Interviewer: The target is a GntR-family transcriptional regulator from Oscillospiraceae.

Target sequence: MINIDLTGRVPIYEQICNGFAELIGNGALQENDKLPGARTLAKELGLNPNTVAKAYSRLEHDGIIYSVAGKGCFVAKQKGHIERKLFEDFDAAASAALRAGVTVVELKDRLDALQKEDNK

Starting nanobody, numbered sequentially along the chain: EVQLVESGGGLVEAGGSLRLSCVASGLTLGNRAMAWFRQVPGQEREFVSHIRWSNGHTYYADSVKGRFTISRDNAKNAMYLQMNELKPDDTAVYYCAAPREDTPTPLFISQYGFWGQGTQVTVSS

The two are predicted to dock like this:
Amino acid sequence: MINIDLTGRVPIYEQICNGFAELIGNGALQENDKLPGARTLAKELGLNPNTVAKAYSRLEHDGIIYSVAGKGCFVAKQKGHIERKLFEDFDAAASAALRAGVTVVELKDRLDALQKEDNK
Amino acid sequence: EVQLVESGGGLVEAGGSLRLSCVASGLTLGNRAMAWFRQVPGQEREFVSHIRWSNGHTYYADSVKGRFTISRDNAKNAMYLQMNELKPDDTAVYYCAAPREDTPTPLFISQYGFWGQGTQVTVSS
């Protein structure tokens, strides 16, 4: 099941993405399963349809789902894809910060801070 | 008329086993994922496990993984939950549920339109 924390620091569209990634990774959603329409999911979660559409676009860009015109969005074939995508995003962001002059110590401190917030 | 009827609940000592049954009538399950939920008084219903009717694929909540086994008998339109290594924390009313629409993976409890009456499972120390 997908849960949204409106008081959390993680953007809502990312929470949706993470929720689907978890369901796919643990087998609750399988290859070629159809996702709910963006408007339907938005109604169920009490969210703006554009937020759900952004999440679906992110999942499609990452190759986690695919869309078929006039038919909707479907779970794509998974082959370690979710772990690889998470690390790619992390590496890209960390590399950009390092190039901009952020120190390794600063990045480590930010990771520690993020972990503390998740524990709250 | 659609009916889901649970049975097999009872009192059992910690470490023991129980097997729950749910028989569905008046409903063609199709691609539906039938599920077990449980509820402790004063708490929200908690997802336990589901089985996708069309291919038998199973999924479990982390809290029961490795101890509980969901299964189905397509000919009898019945779903089962074998509960092993029971703990006091497993004490709850267990419900069988099916989505109103023919969907292989309901994402929300609100999509489950058919519910049994529940069967009490009590695990003593």

Designer: All the structures and effects we discuss are a model's predictions, plausible but never measured.

Interviewer: What happens with S110R and Y112R, in the nanobody's CDR3?

Designer: The pair is predicted to destabilize the complex, so the starting design remains the template we build on. S110 hydrogen-bonds to the target's E44, and Y112 grazes its M1. With the arginines, the model cannot place the binder reliably. They may be too long here, but neither can be blamed separately.

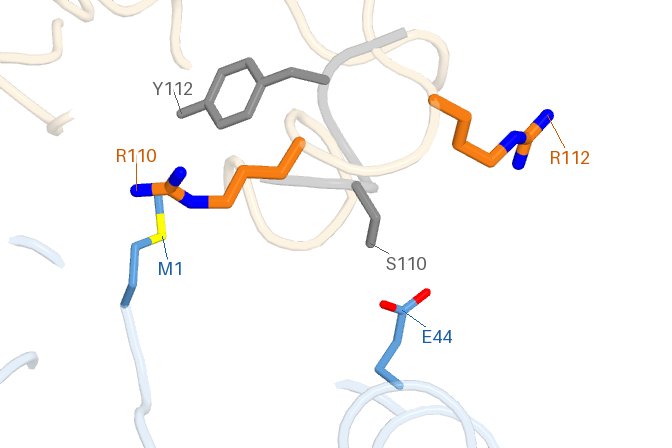
S110R and Y112R, laid onto the template's pose near target M1 and E44, with old side chains gray, new ones orange and target residues blue. Here and below, any dashes link polar atoms that lie close in one sampled model; the text goes by what most predictions agree on, which may be fewer bonds.

Interviewer: And T105D, in the same loop?

Designer: A predicted loss, so threonine stays. T105 hydrogen-bonds to the target's A28 backbone and rests against L29, whereas the aspartate design has no dependable pose. A negative charge probably sits poorly between that leucine and the target's acidic D33.

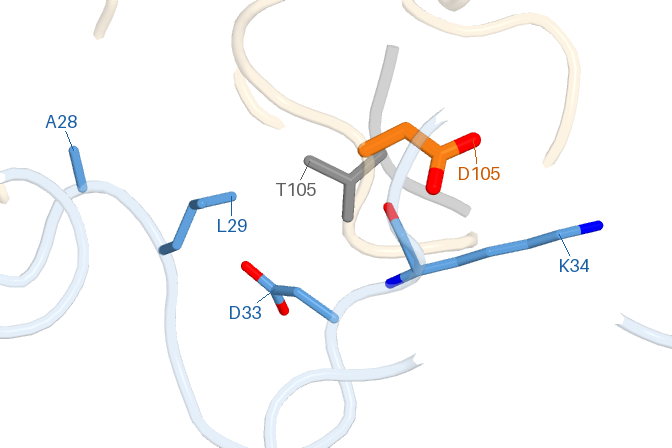
T105D beside target A28, L29, D33 and K34.

Interviewer: What about T103Q with L107V, also in CDR3?

Designer: The modelled interface improves, and this becomes the template. T103 had no lasting contact, but Q103 hydrogen-bonds to the target's K34 backbone. V107 keeps leucine's contacts with target F20, L29 and P36, adds I2 and L23, and forms a backbone-to-backbone hydrogen bond with I2. The shorter side chain may let the loop settle closer to this hydrophobic patch, although either change could be responsible.

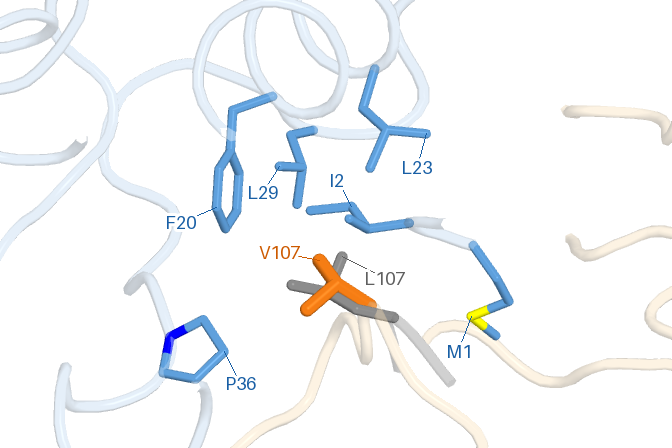
L107V among target M1, I2, F20, L23, L29 and P36.

Interviewer: How does R52L fare, over in CDR2?

Designer: It is predicted to destabilize the complex and is dropped. R52 forms a salt bridge with the target's D33 and lies against Q30, hydrogen-bonding to it. Leucine can make neither polar interaction, and the binder's placement becomes uncertain.

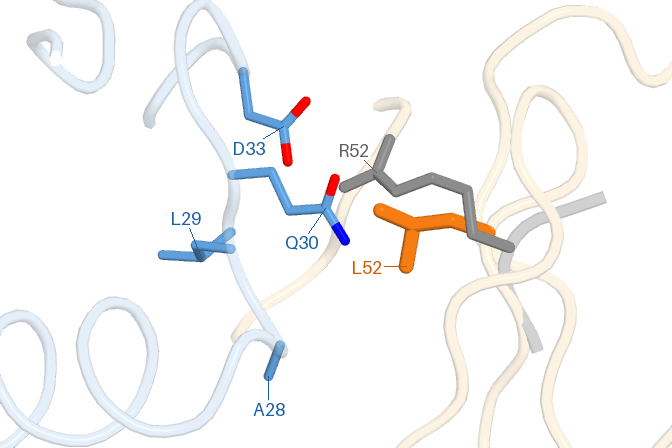
R52L near target A28, L29, Q30 and D33.

Interviewer: And the smaller R52V?

Designer: Another predicted loss, so the template keeps arginine. Again the model finds no convincing arrangement. Valine, like leucine, offers the target's Q30 and D33 no polar partner, which suggests that this spot needs one.

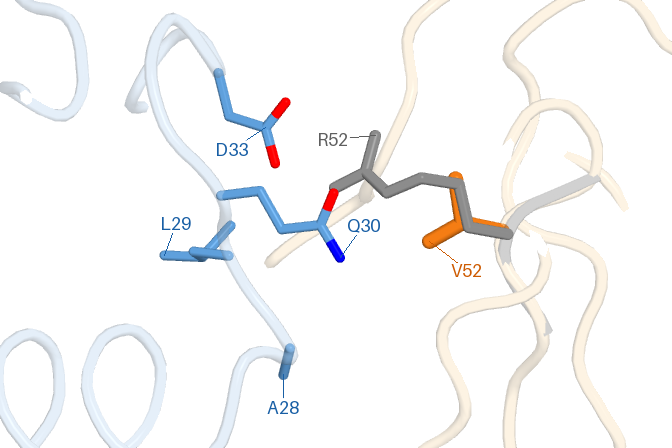
R52V, laid onto the template's pose near target A28, L29, Q30 and D33.

Interviewer: Back in CDR3, what do P104Q and T105M do?

Designer: They are predicted to stabilize the complex, and both enter the template. P104 made no consistent contact, while Q104 lies against the target's K34 and P36. M105 keeps threonine's contact with L29, reaches D33 and pairs its backbone with that of K34. The binder's F108 also gains target I4.

In exchange, the binder loses the hydrogen bonds from R52 to Q30 and Q103 to K34, and the contact of H50 with A28. A closer fit along this target loop may outweigh that, but the credit belongs to the pair.

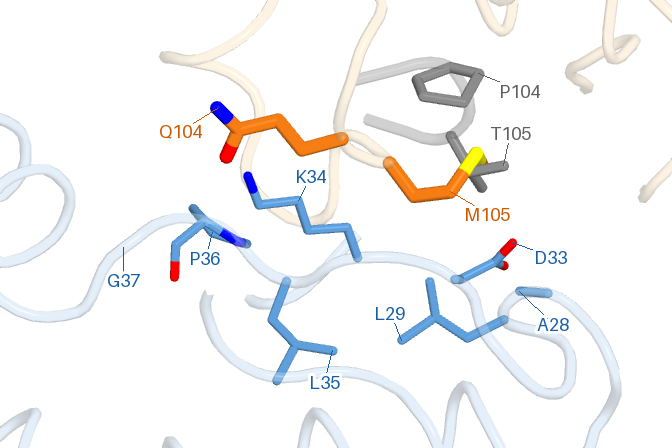
T105M and P104Q along target A28, L29 and D33 through G37.

Interviewer: Suppose two positions return to their starting residues, with M105T and V107L?

Designer: The modelled interface deteriorates, so M105 and V107 stay. T105 hydrogen-bonds to the target's A28 backbone and to D33, but gives up the backbone bond with K34. L107 loses the one with I2, along with its packing against I2 and L23. The binder's Y59 also loses a hydrogen bond to N26. The contacts gained apparently do not compensate, which hints that the backbone pairing matters.

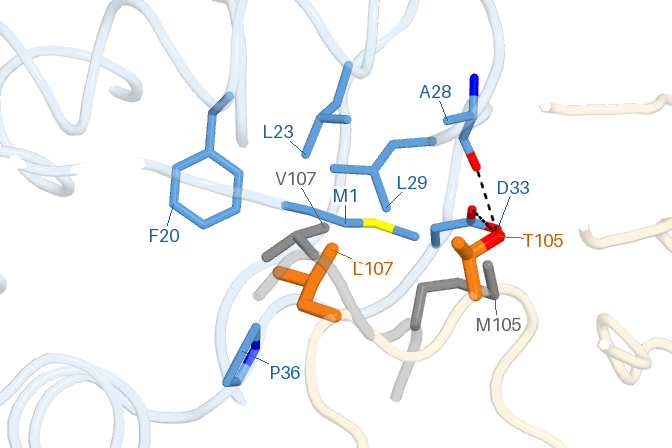
V107L and M105T near target M1, F20, L23, A28, L29, D33 and P36.

Interviewer: What comes of P106I with Y112F?

Designer: A large predicted loss, leaving the template as it is. I106 presses against the target's M1, which proline only brushed, and F112 touches M1 as tyrosine did. Other contacts shift, with the binder's V107 losing L29 and its M105 gaining F20, but they don't explain so large a drop. Proline may have been holding CDR3 in shape.

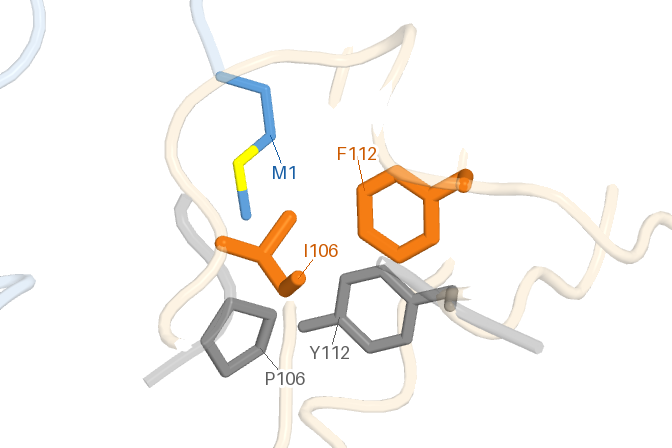
P106I and Y112F around target M1.

Interviewer: What does F108V do by itself?

Designer: It gives a predicted gain and joins the template. F108 touched the target's I2 and I4 as well as L41 and L45. V108 lets go of the isoleucines and sits against L41, E44 and L45, all helical residues, while the binder's framework F37 loses M1. A compact hydrophobic side chain seems to fit that helix surface better than a ring.

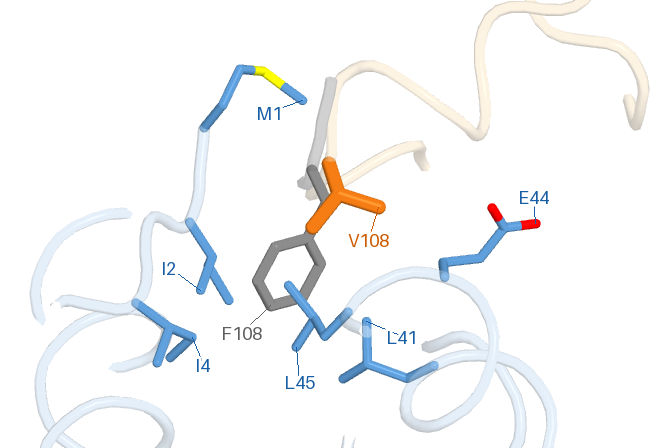
F108V near target M1, I2, I4, L41, E44 and L45.

Interviewer: And M105S together with V107W?

Designer: The modelled interface deteriorates sharply, and neither is kept. S105 retains the backbone bond with the target's K34 but loses methionine's contacts with L29 and D33. W107 extends to M1 and L41, yet loses the backbone bond with I2, and the binder's Q104 comes away from K34 and P36. Tryptophan may wedge the loop outward, or serine may leave a gap.

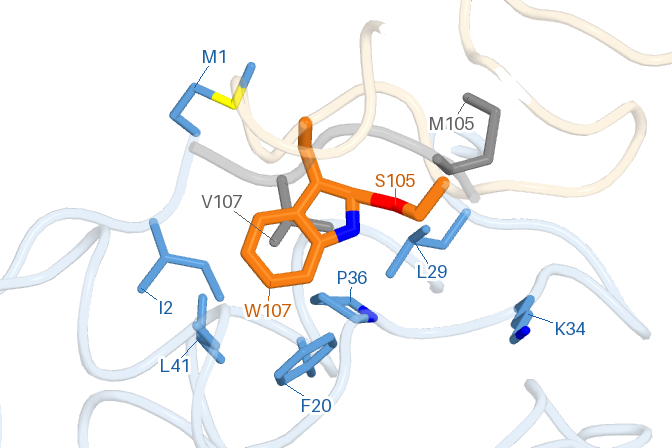
V107W and M105S among target M1, I2, F20, L29, K34, P36 and L41.

Interviewer: What happens at position 52 with R52N?

Designer: Asparagine is predicted to stabilize the complex, and this design becomes the template. Arginine's salt bridge with the target's D33 gives way to a hydrogen bond, and its contacts with Q30 and the A28 backbone disappear. The binder's H50 takes over the bond to A28, V107 reaches L41, and Q111 gains P36 as Q104 loses it.

Taken with leucine and valine, this suggests that D33 needs a hydrogen-bond donor here, charged or not. A shorter one may also let its neighbors move closer.

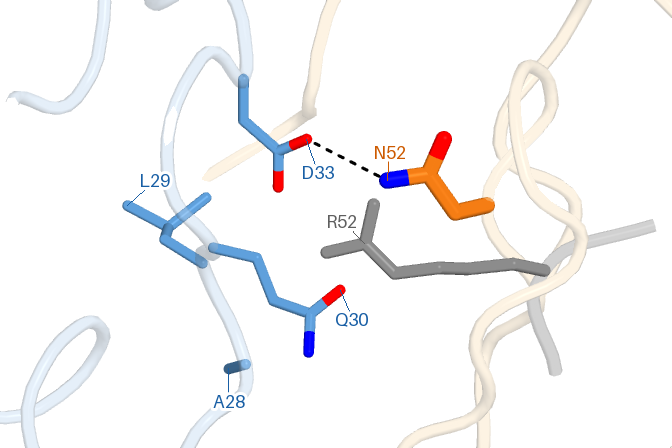
R52N beside target A28, L29, Q30 and D33.

Interviewer: How does M105D do on this template?

Designer: It is predicted to destabilize the complex severely, so methionine stays. M105 lies against the target's L29 and D33 and shares a backbone bond with K34. With aspartate, no reliable pose emerges. As with T105D, repulsion from D33 and a charge against L29 are plausible causes.

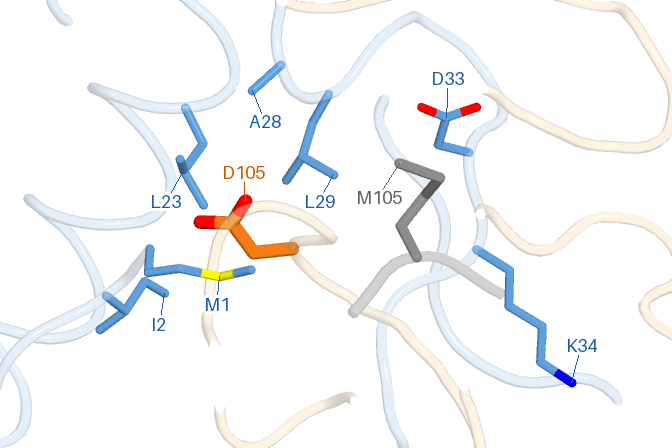
M105D, laid onto the template's pose near target M1, I2, L23, A28, L29, D33 and K34.

Interviewer: What about H50F in CDR2, combined with V107W?

Designer: That is a large predicted loss, and the template stands. The model cannot settle where the binder sits. Phenylalanine cannot supply H50's hydrogen bond to the target's A28 backbone, and tryptophan may crowd the patch that V107 fills. Both tryptophan designs fare much worse, though each carries another change.

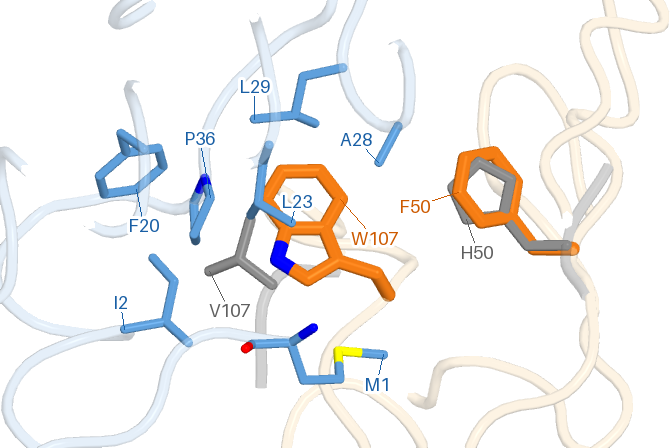
V107W and H50F, laid onto the template's pose near target M1, I2, F20, L23, A28, L29 and P36.

Interviewer: And M105D with V108F?

Designer: The modelled interface deteriorates greatly, so both are discarded. M105 lay along the target's L29 and D33, and V108 against I2, L41, E44 and L45, but now the whole placement is in doubt. M105D does that alone, so we learn little about phenylalanine.

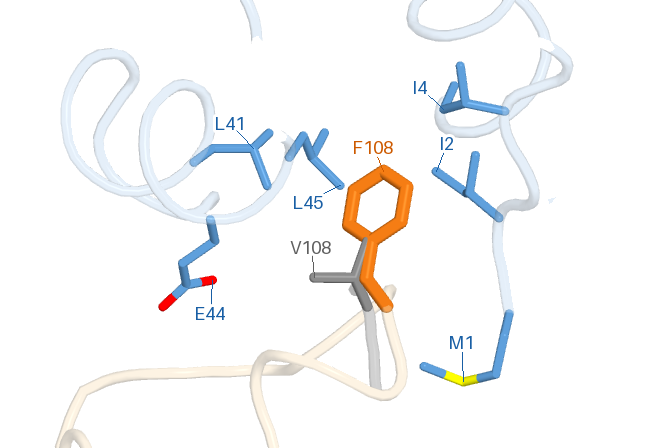
V108F near target M1, I2, I4, L41, E44 and L45.

Interviewer: Then what does V108F do alone?

Designer: It brings a large predicted loss, and valine stays. F108 reaches the target's I4 but gives up E44, and the neighboring V107 loses L41, although Q104 regains P36. The ring may hold the loop away from the helix. This agrees with F108V and isolates the preference for valine over phenylalanine.

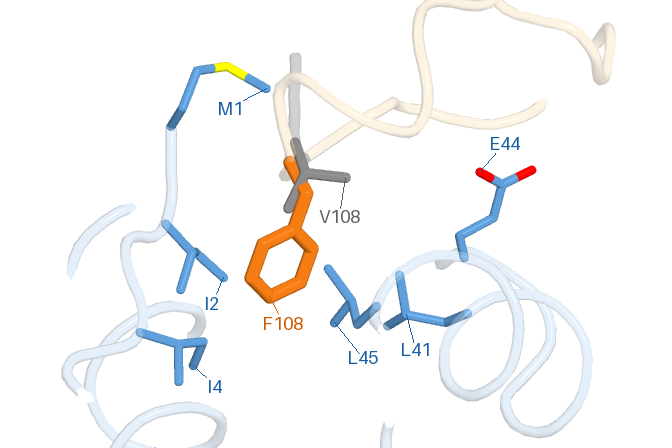
V108F alongside target M1, I2, I4, L41, E44 and L45.

Interviewer: How do Y59R in CDR2 and V108T fare?

Designer: They are predicted to destabilize the complex strongly and are not adopted. Y59 hydrogen-bonds to the target's N26 and lies across N26, G27 and A28, while V108 faces mostly hydrophobic residues. The variant has no trustworthy pose. Arginine removes the aromatic ring, and threonine puts a hydroxyl near the target's leucines, so either could be costly.

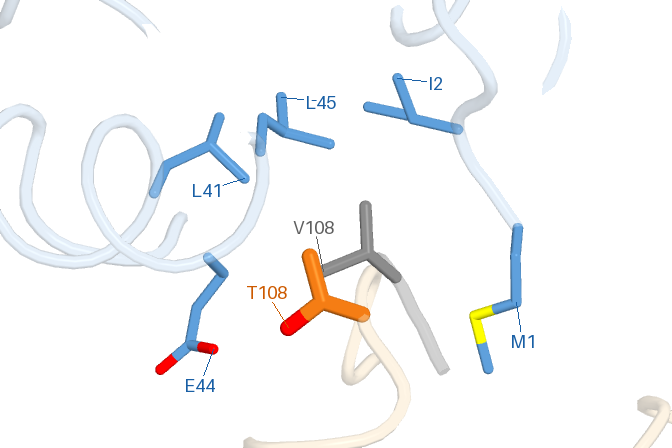
V108T near target M1, I2, L41, E44 and L45.

Interviewer: Which design comes out best overall?

Designer: The template carrying R52N, T103Q, P104Q, T105M, L107V and F108V. It shows a large predicted gain over the start, with moderate confidence in the modelled interface.

Its sequence is: EVQLVESGGGLVEAGGSLRLSCVASGLTLGNRAMAWFRQVPGQEREFVSHINWSNGHTYYADSVKGRFTISRDNAKNAMYLQMNELKPDDTAVYYCAAPREDQQMPVVISQYGFWGQGTQVTVSS

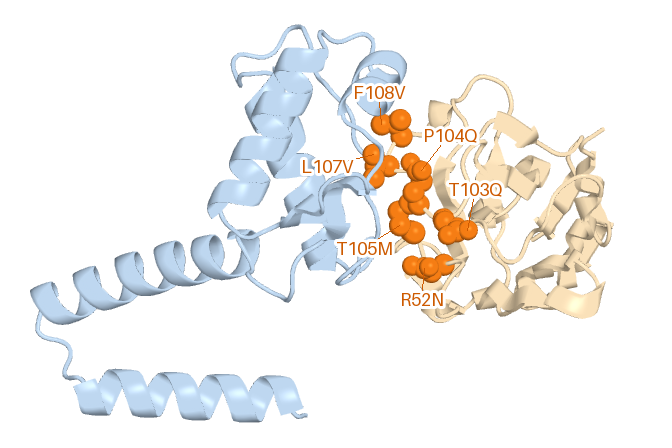
The whole final complex, with the target pale blue, the binder pale orange and side chains that differ from the start as orange spheres.

Interviewer: So what does this target want from a binder?

Designer: The predictions favor compact hydrophobic side chains at the heart of CDR3. V107 fills the target's patch of I2, F20, L23, L29, P36 and L41, and V108 meets the helix at L41, E44 and L45. Beside them, M105 covers L29. Backbone hydrogen bonds from 105 to K34 and from 107 to I2 appear to anchor the loop, though those positions only improved in paired changes.

Around that core, the predictions favor polar partners: asparagine at 52 for the target's D33 and, on less direct evidence, H50 for the A28 backbone, Y59 for N26 and S110 for E44.

They argue against aspartate at 105, leucine or valine at 52, and phenylalanine at 108. Tryptophan at 107 and replacing P106 also look risky, although neither appears alone.